Spx is a bacterial regulatory protein, and the target here is a version from Alphaproteobacteria, possibly a single domain of it. The site spans one face of a helix, a neighbouring strand and nearby loops, mixing positive charges with hydrophobic patches.

The target sequence: MIVVYGLKNCDSCRKALKWLAAEGLTARLVDVRAEPPTRETVAAWCRAVGWETLLNRRGTTWRGLDDAAKAEVDESRAIDLIVAHPALMKRPLIENGGRVTVGFDARVQASLGH

The starting nanobody: ELQLVESGGGLVQAGGSLTVSCAASGSTSSIYDMGWSRQAPGKERELVAEILYDGGTNYADTVKGRFTISRDNAKNTLYLQMNSLKPEDTAMYYCAAYTLDGRELIMKAYWGQGTQVTVSG

Predicted starting complex, target first:
């Protein structure tokens, strides 16, 4: 089972789901605002892709954080931030068996087609 | 189960117009997005146009300004109005529908059998 983590209104998530369906691959969407990931889950994602890849530091949610919350972020802080604010997770995040990817570019598509 | 049946294909001269239709039947209440793709001999299938759940539309650059997608939800029918047709528009045109189950949020794709559009000239 392939799982796509993101938001229902996310264009990238919609594109990923449609591409997977068109390729004959079954995928489920998990809306991370409706079903926030646990700290354990976010920690596992950070081990798989790196916290710097997973944490979205360019969106409005990031800009709305206090300066102290944004200072000298490390893996533990990134996990805490994403748990507290699921919108800080880059999307889509795609689990395919034991593999985890972030985004939906051509490289990610090639890895799912295998 | 969702079934899609295309119609309206045929032979048309360059510069002409044609409307293709796709009638959906079965479990139509779960339809999320719909669209048209096409495949010419020896080429990959390509997205032509789509209409999203919220009514938004997207078009391939090669057809933008010439083709118009629309959906009649009461009839569960998708349309593609094709104007200013060119020989390179010749292809088998496939209707696609994507369903999203509201409880499990699993997306499925359904395809019709296709309708041939041939543009001569």
């Amino acid at each position: 089972m392939i799982v796509v983590y993101g938001l229902k209104n996310c264009d990238s998530c919609r594109k990923a789901l449609k591409w997977l369906a068109a390729e004959g691959l079954t995928a489920r969407l998990v809306d991370v605002r409706a079903e926030p990931p646990t700290r354990e889950t976010v920690a596992a994602w950070c081990r798989a892709v790196g916290w710097e890849t997973l944490l979205n530091r360019r969106g409005t949610t990031w800009r709305g954080l206090d300066d102290a919350a944004k200072a000298e972020v490390d893996e533990s802080r990134a996990i805490d931030l994403i748990v507290a604010h699921p919108a800080l997770m880059k999307r889509p995040l795609i689990e395919n068996g034991g593999r985890v990817t972030v985004g939906f570019d051509a490289r990610v598509q090639a890895s799912l087609g295998h | 189960e969702l079934q899609l049946v295309e119609s309206g294909g045929g032979l048309v001269q360059a510069g002409g117009s044609l409307t293709v239709s796709c009638a959906a039947s079965g479990s139509t209440s779960s339809i999320y997005d719909m669209g048209w793709s096409r495949q010419a001999p020896g080429k990959e299938r390509e997205l032509v146009a789509e209409i999203l759940y919220d009514g938004g539309t997207n078009y391939a650059d090669t057809v933008k300004g010439r083709f118009t997608i629309s959906r009649d939800n009461a009839k569960n029918t998708l349309y593609l109005q094709m104007n200013s047709l060119k020989p390179e528009d010749t292809a088998m045109y496939y209707c696609a529908a994507y369903t999203l189950d509201g409880r499990e949020l699993i997306m499925k794709a359904y395809w019709g059998q296709g309708t041939q559009v041939t543009v001569s000239g």

Structures and binding effects alike are computed, reflecting a model's judgment of the interface rather than any measurement. Numbering is sequential along each chain, without an antibody scheme. Residues named here up to 29 are the target's, and those from 32 onward are the binder's.

At the start, the binder's Asp33 in CDR1 and Glu50 in CDR2 form salt bridges with target Lys18. Tyr32 hydrogen-bonds to target Arg14, and Leu52 rests against it. In CDR3, Tyr98, Met107 and Ala109 cover the helix, while Leu105 and Ile106 follow the strand. Each variant is built on and compared with the reference, the best design so far.

What does L52Q+Y98H do? It is expected to hurt binding badly. In the reference, Leu52 lies against target Arg14 and Tyr98 against Lys18 and Ala21, but the variant cannot be placed reliably. Both mutations reduce nonpolar surface, which may matter because even arginine and lysine have long carbon stems to cover.

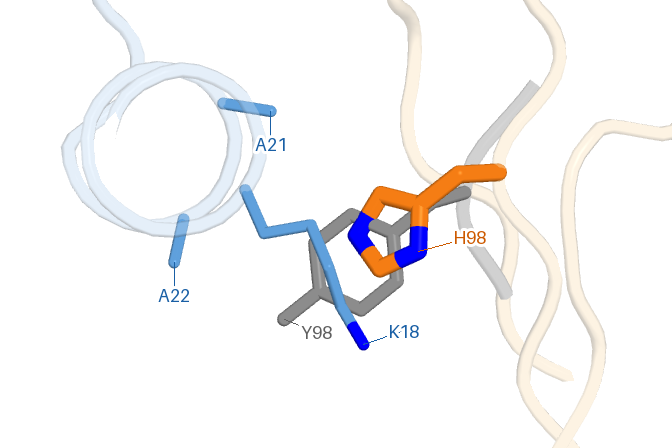
Y98H is shown with the old side chain in gray, the new one in orange, and target Lys18, Ala21 and Ala22 in blue. The close-ups each come from a single predicted structure, whose polar contacts are dashed; the text follows the consensus of the predictions, so the two can differ.

How does I106V+A109Q fare? This CDR3 pair is expected to help, and it becomes the reference. Valine keeps isoleucine's contact with target Arg28, while the longer glutamine reaches Ala22 as well as Ala21. Elsewhere, Asp33 gains a salt bridge to target Arg14. Wider coverage of the helix is a plausible cause, though neither mutation is tested alone.

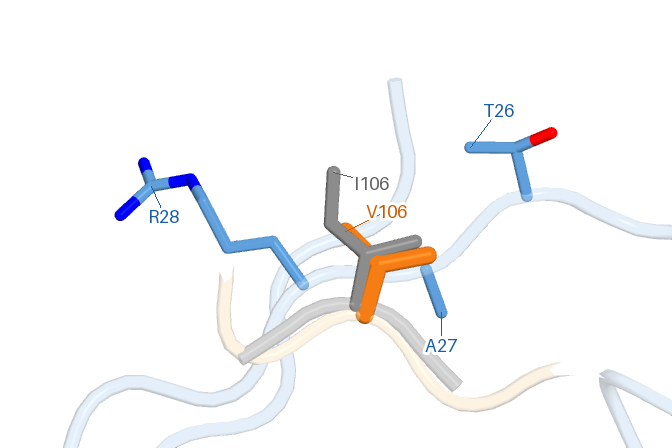
I106V sits beside target Thr26, Ala27 and Arg28.

What about L100W+L105V? The prediction is that it hurts greatly. Leu100 only grazes target Lys8 and Leu29, whereas Leu105 lies on Leu29 and shares a backbone hydrogen bond with it. The variant has no dependable placement, so crowding by tryptophan and lost reach with valine are only guesses.

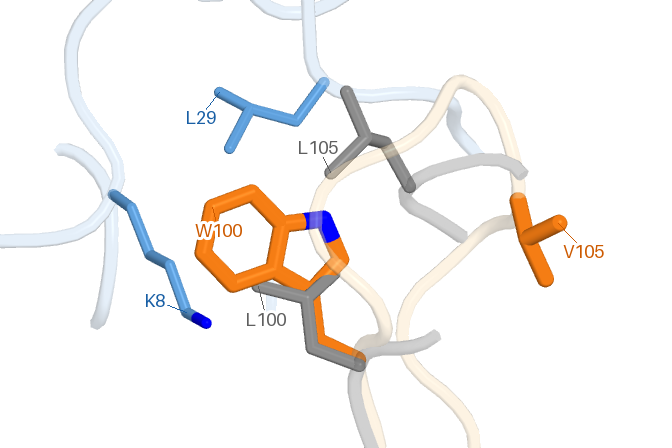
L105V and L100W are overlaid on the earlier design's pose, near target Lys8 and Leu29.

Does Y53F+V106I change things? Yes, it is expected to help, and both mutations carry forward. Tyr53 in CDR2 hardly reaches target Lys8, but phenylalanine settles against both Lys8 and Asn9. The restored Ile106 contacts target Arg28, as valine does. Removing the hydroxyl may let the ring fit the loop better, although the pair shares the credit.

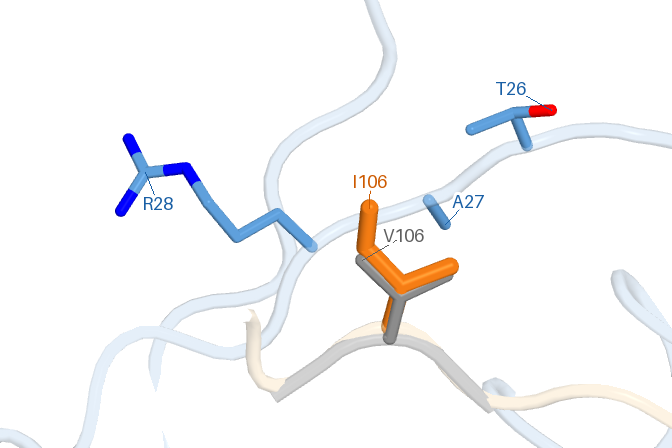
V106I appears with target Thr26, Ala27 and Arg28.

What happens with L105Q+Q109L? The swap is predicted to help and gives a new reference. Gln105 retains both the packing and the backbone hydrogen bond with target Leu29, and Leu109 touches Ala22 just as the glutamine it replaces does. Leucine may suit that small nonpolar patch better, but the unchanged contacts do not explain the gain.

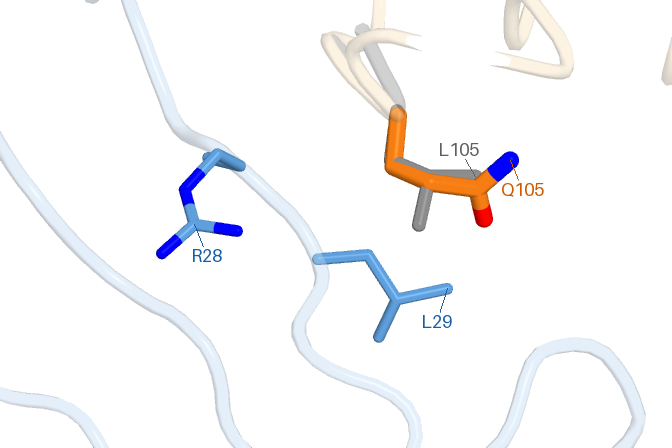
L105Q lies alongside target Arg28 and Leu29.

Where does Q105I+M107A lead? It is expected to hurt severely, leaving no trustworthy binding arrangement. In the reference, Gln105 and Met107 make backbone hydrogen bonds with target Leu29 and Ala27, and methionine also covers Leu17 and Lys18. Alanine probably cannot fill that space, though the branched isoleucine could contribute too.

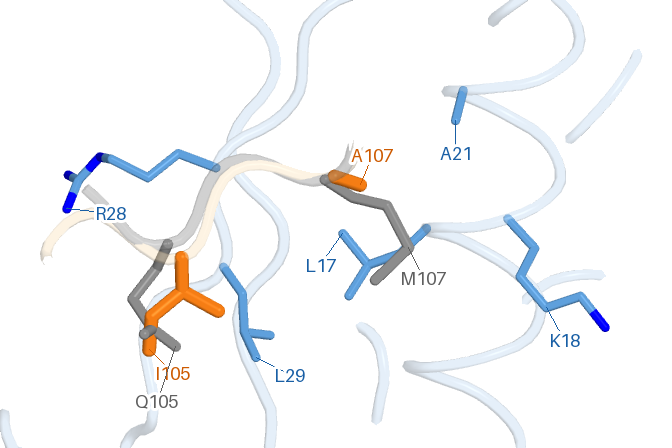
M107A and Q105I are shown with target Leu17, Lys18, Ala21, Arg28 and Leu29.

And Y98Q+I106M? This pair is also predicted to hurt a great deal. Tyr98 normally covers target Lys18 and Ala21, and Ile106 sits on Thr26 and Arg28, but the variant's position is uncertain. Trading a ring and a branched side chain for flexible ones may loosen both patches.

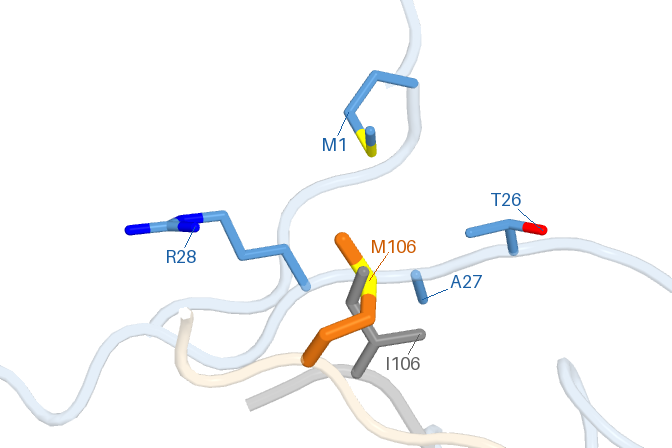
I106M is drawn near target Met1, Thr26, Ala27 and Arg28.

What is the effect of D33Y+F53Y? Binding is expected to be badly hurt, and no convincing complex emerges. Tyrosine cannot replace Asp33's salt bridges to target Arg14 and Lys18, which makes the lost charge a likely factor. The ring resting on target Lys8 and Asn9 changes too, so the blame cannot be divided.

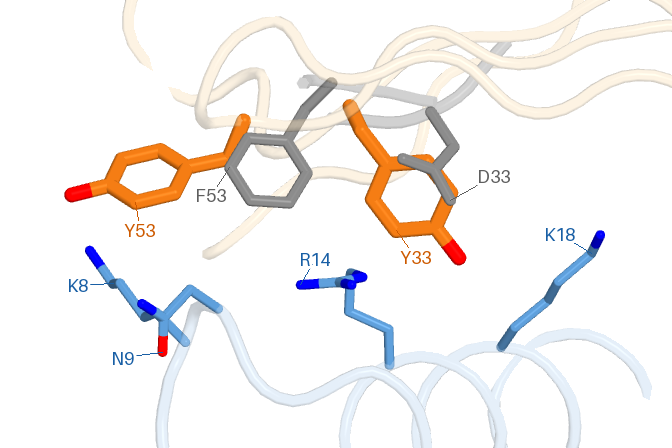
D33Y and F53Y appear among target Lys8, Asn9, Arg14 and Lys18.

How about F53Y+Q105D? It is expected to hurt. Asp105 preserves glutamine's packing and backbone bond with target Leu29, while Tyr53 gives up Lys8 and Asn9 and finds no lasting partner. The contacts point toward position 53, without ruling out a cost from the new charge.

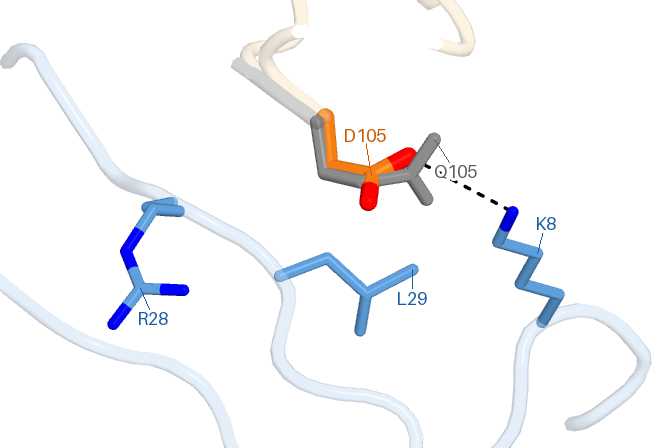
Q105D is shown with target Kys8, Arg28 and Leu29.

What comes of F53I+Y98M? The model expects it to hurt heavily. The reference sets one aromatic ring against target Lys8 and Asn9 and another against Lys18 and Ala21. With both replaced, the binder finds no reliable seat, perhaps because hydrophobicity alone cannot substitute for broad, flat surfaces.

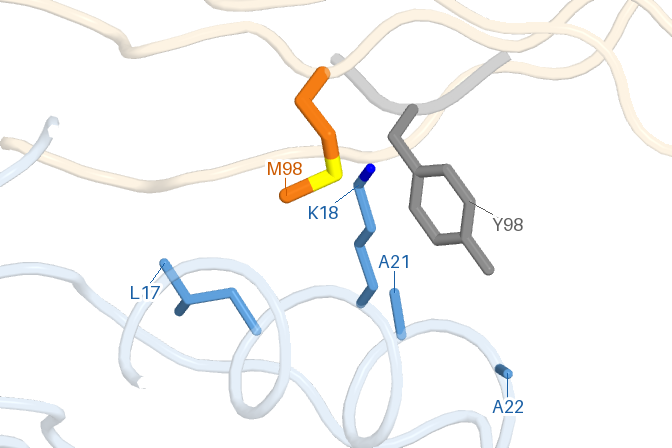
Y98M is drawn with target Leu17, Lys18, Ala21 and Ala22.

How does F53Y+L100V compare? It is predicted to hurt considerably. The ring at 53 moves from target Lys8 and Asn9 to Arg14. Leu100 rests on Lys8 in this reference, but the shorter valine makes no consistent contact. Both positions thus let go of the target loop, a likely source of the damage.

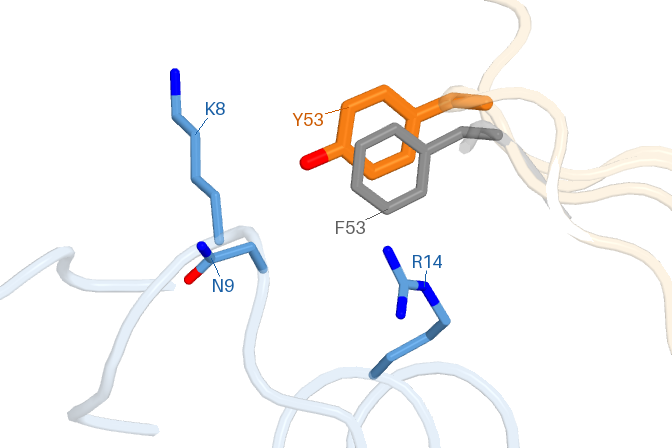
F53Y is shown near target Lys8, Asn9 and Arg14.

What if the pair is F53Y+L109V? This too is expected to hurt badly. Tyr53 merely brushes target Lys8, where phenylalanine covers Lys8 and Asn9, and position 109 shifts from target Ala22 to Ala21. Poorer fit on both loop and helix may add up.

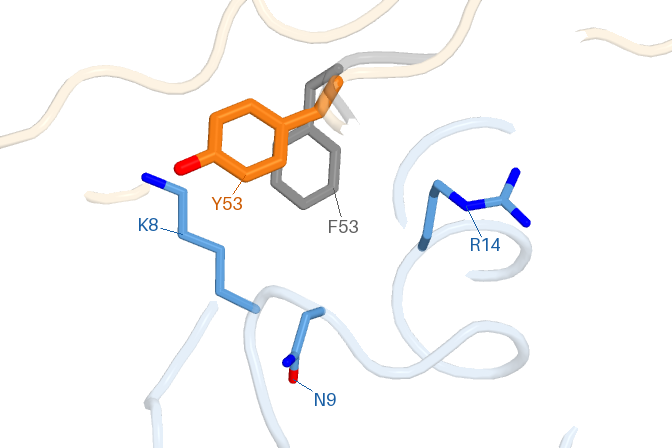
Target Lys8, Asn9 and Arg14 are drawn around F53Y.

What does L52Y+I106D bring? It is predicted to hurt by a wide margin. Tyr52 keeps leucine's contact with target Arg14, but the binder's Tyr32 loses its own. Asp106 only skims target Thr26, Ala27 and Arg28, in place of isoleucine's packing on Thr26 and Arg28. An acid placed near an arginine does not necessarily form a salt bridge.

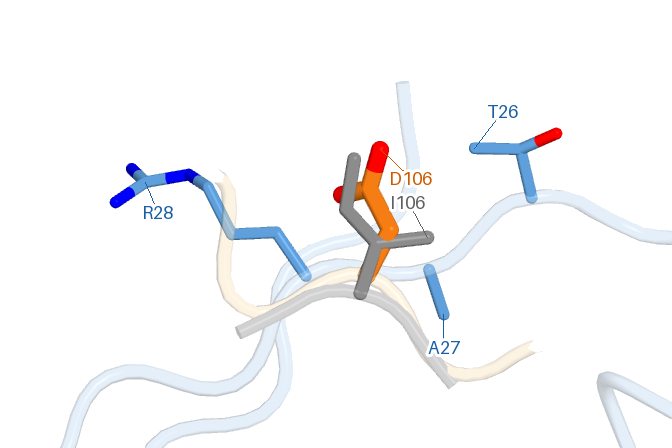
I106D is pictured with target Thr26, Ala27 and Arg28.

How does L52E+Q105F turn out? It is expected to hurt greatly, despite new contacts. Glu52 turns packing against target Arg14 into a salt bridge, and Phe105 adds Lys8 while keeping both interactions with Leu29. However, Phe53 loses target Lys8 and Asn9, which may outweigh those local gains.

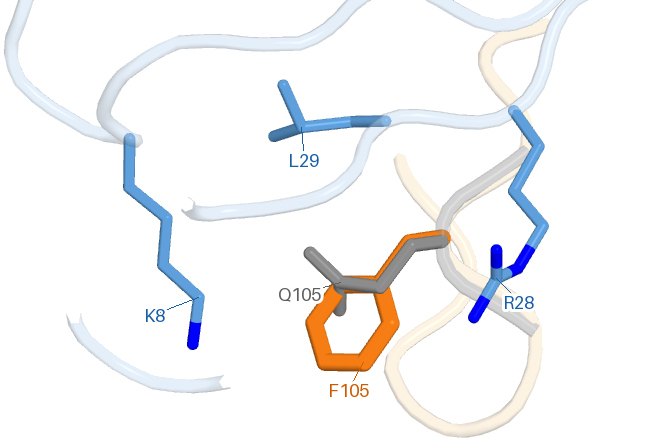
Q105F appears beside target Lys8, Arg28 and Leu29.

What follows from L100F+M107F? It is expected to make little difference, so the reference stays. Phe100 extends from target Lys8 to Leu17 and Leu29, Phe107 adds Ala21 to methionine's contacts, and Gln105 gains a hydrogen bond to Lys8. Meanwhile, Tyr98 loses its packing against target Ala21, Gln105 against Leu29, and Ile106 against Arg28. The gains and losses appear to cancel.

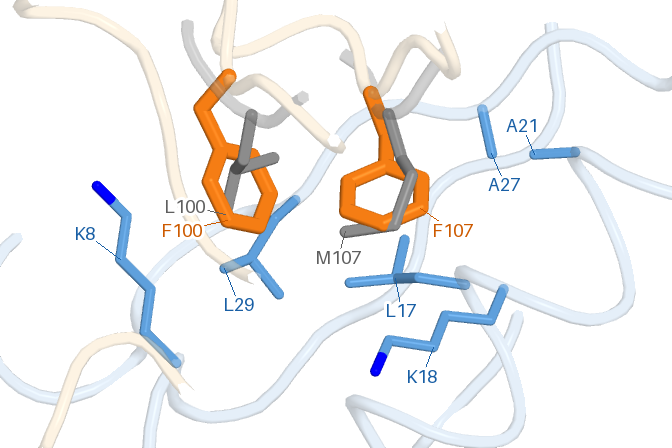
M107F and L100F are shown with target Lys8, Leu17, Lys18, Ala21, Ala27 and Leu29.

What about D33R+L52F? The pair is predicted to hurt severely, with no credible placement. Asp33 pairs with target Arg14 and Lys18, so an arginine there probably repels both. Replacing Leu52, which lies against Arg14, with a bulkier ring may add strain.

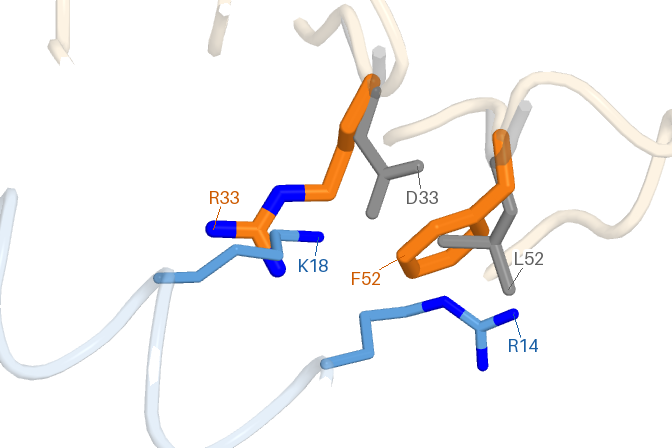
D33R and L52F are overlaid on the earlier design's pose, beside target Arg14 and Lys18.

The best design overall carries Y53F+L105Q+A109L relative to the start. It is predicted to bind far better, with a confidently modelled interface.

Its sequence: ELQLVESGGGLVQAGGSLTVSCAASGSTSSIYDMGWSRQAPGKERELVAEILFDGGTNYADTVKGRFTISRDNAKNTLYLQMNSLKPEDTAMYYCAAYTLDGREQIMKLYWGQGTQVTVSG

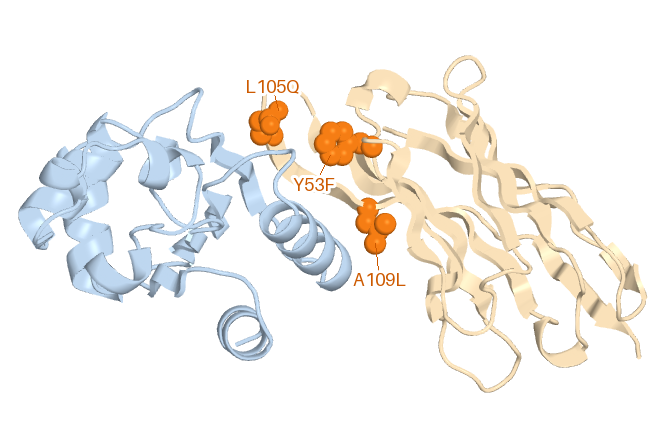
The whole complex shows the target in pale blue and the binder in pale orange, with side chains changed from the start as orange spheres.

For this target, the predictions favor acids at binder positions 33 and 50, facing target Lys18 and, for Asp33, Arg14 too. Around them, they favor packing: Tyr32 and Leu52 against target Arg14, Phe53 and Leu100 against the Lys8 loop, and aromatic Tyr98 and nonpolar Leu109 on the helix. Along the strand, positions 105 and 107 supply backbone hydrogen bonds. Glutamine suits 105, a branched hydrophobic residue suits 106, and a large hydrophobic one suits 107.

Because mutations come in pairs, each preference is an inference. With that caution, the predictions argue against removing or reversing the charge at 33, replacing Leu52, restoring the hydroxyl at 53, giving up Tyr98, putting an acid at 106 or shrinking 107. Added contacts are not favored when they cost the binder its existing hold on the target loop.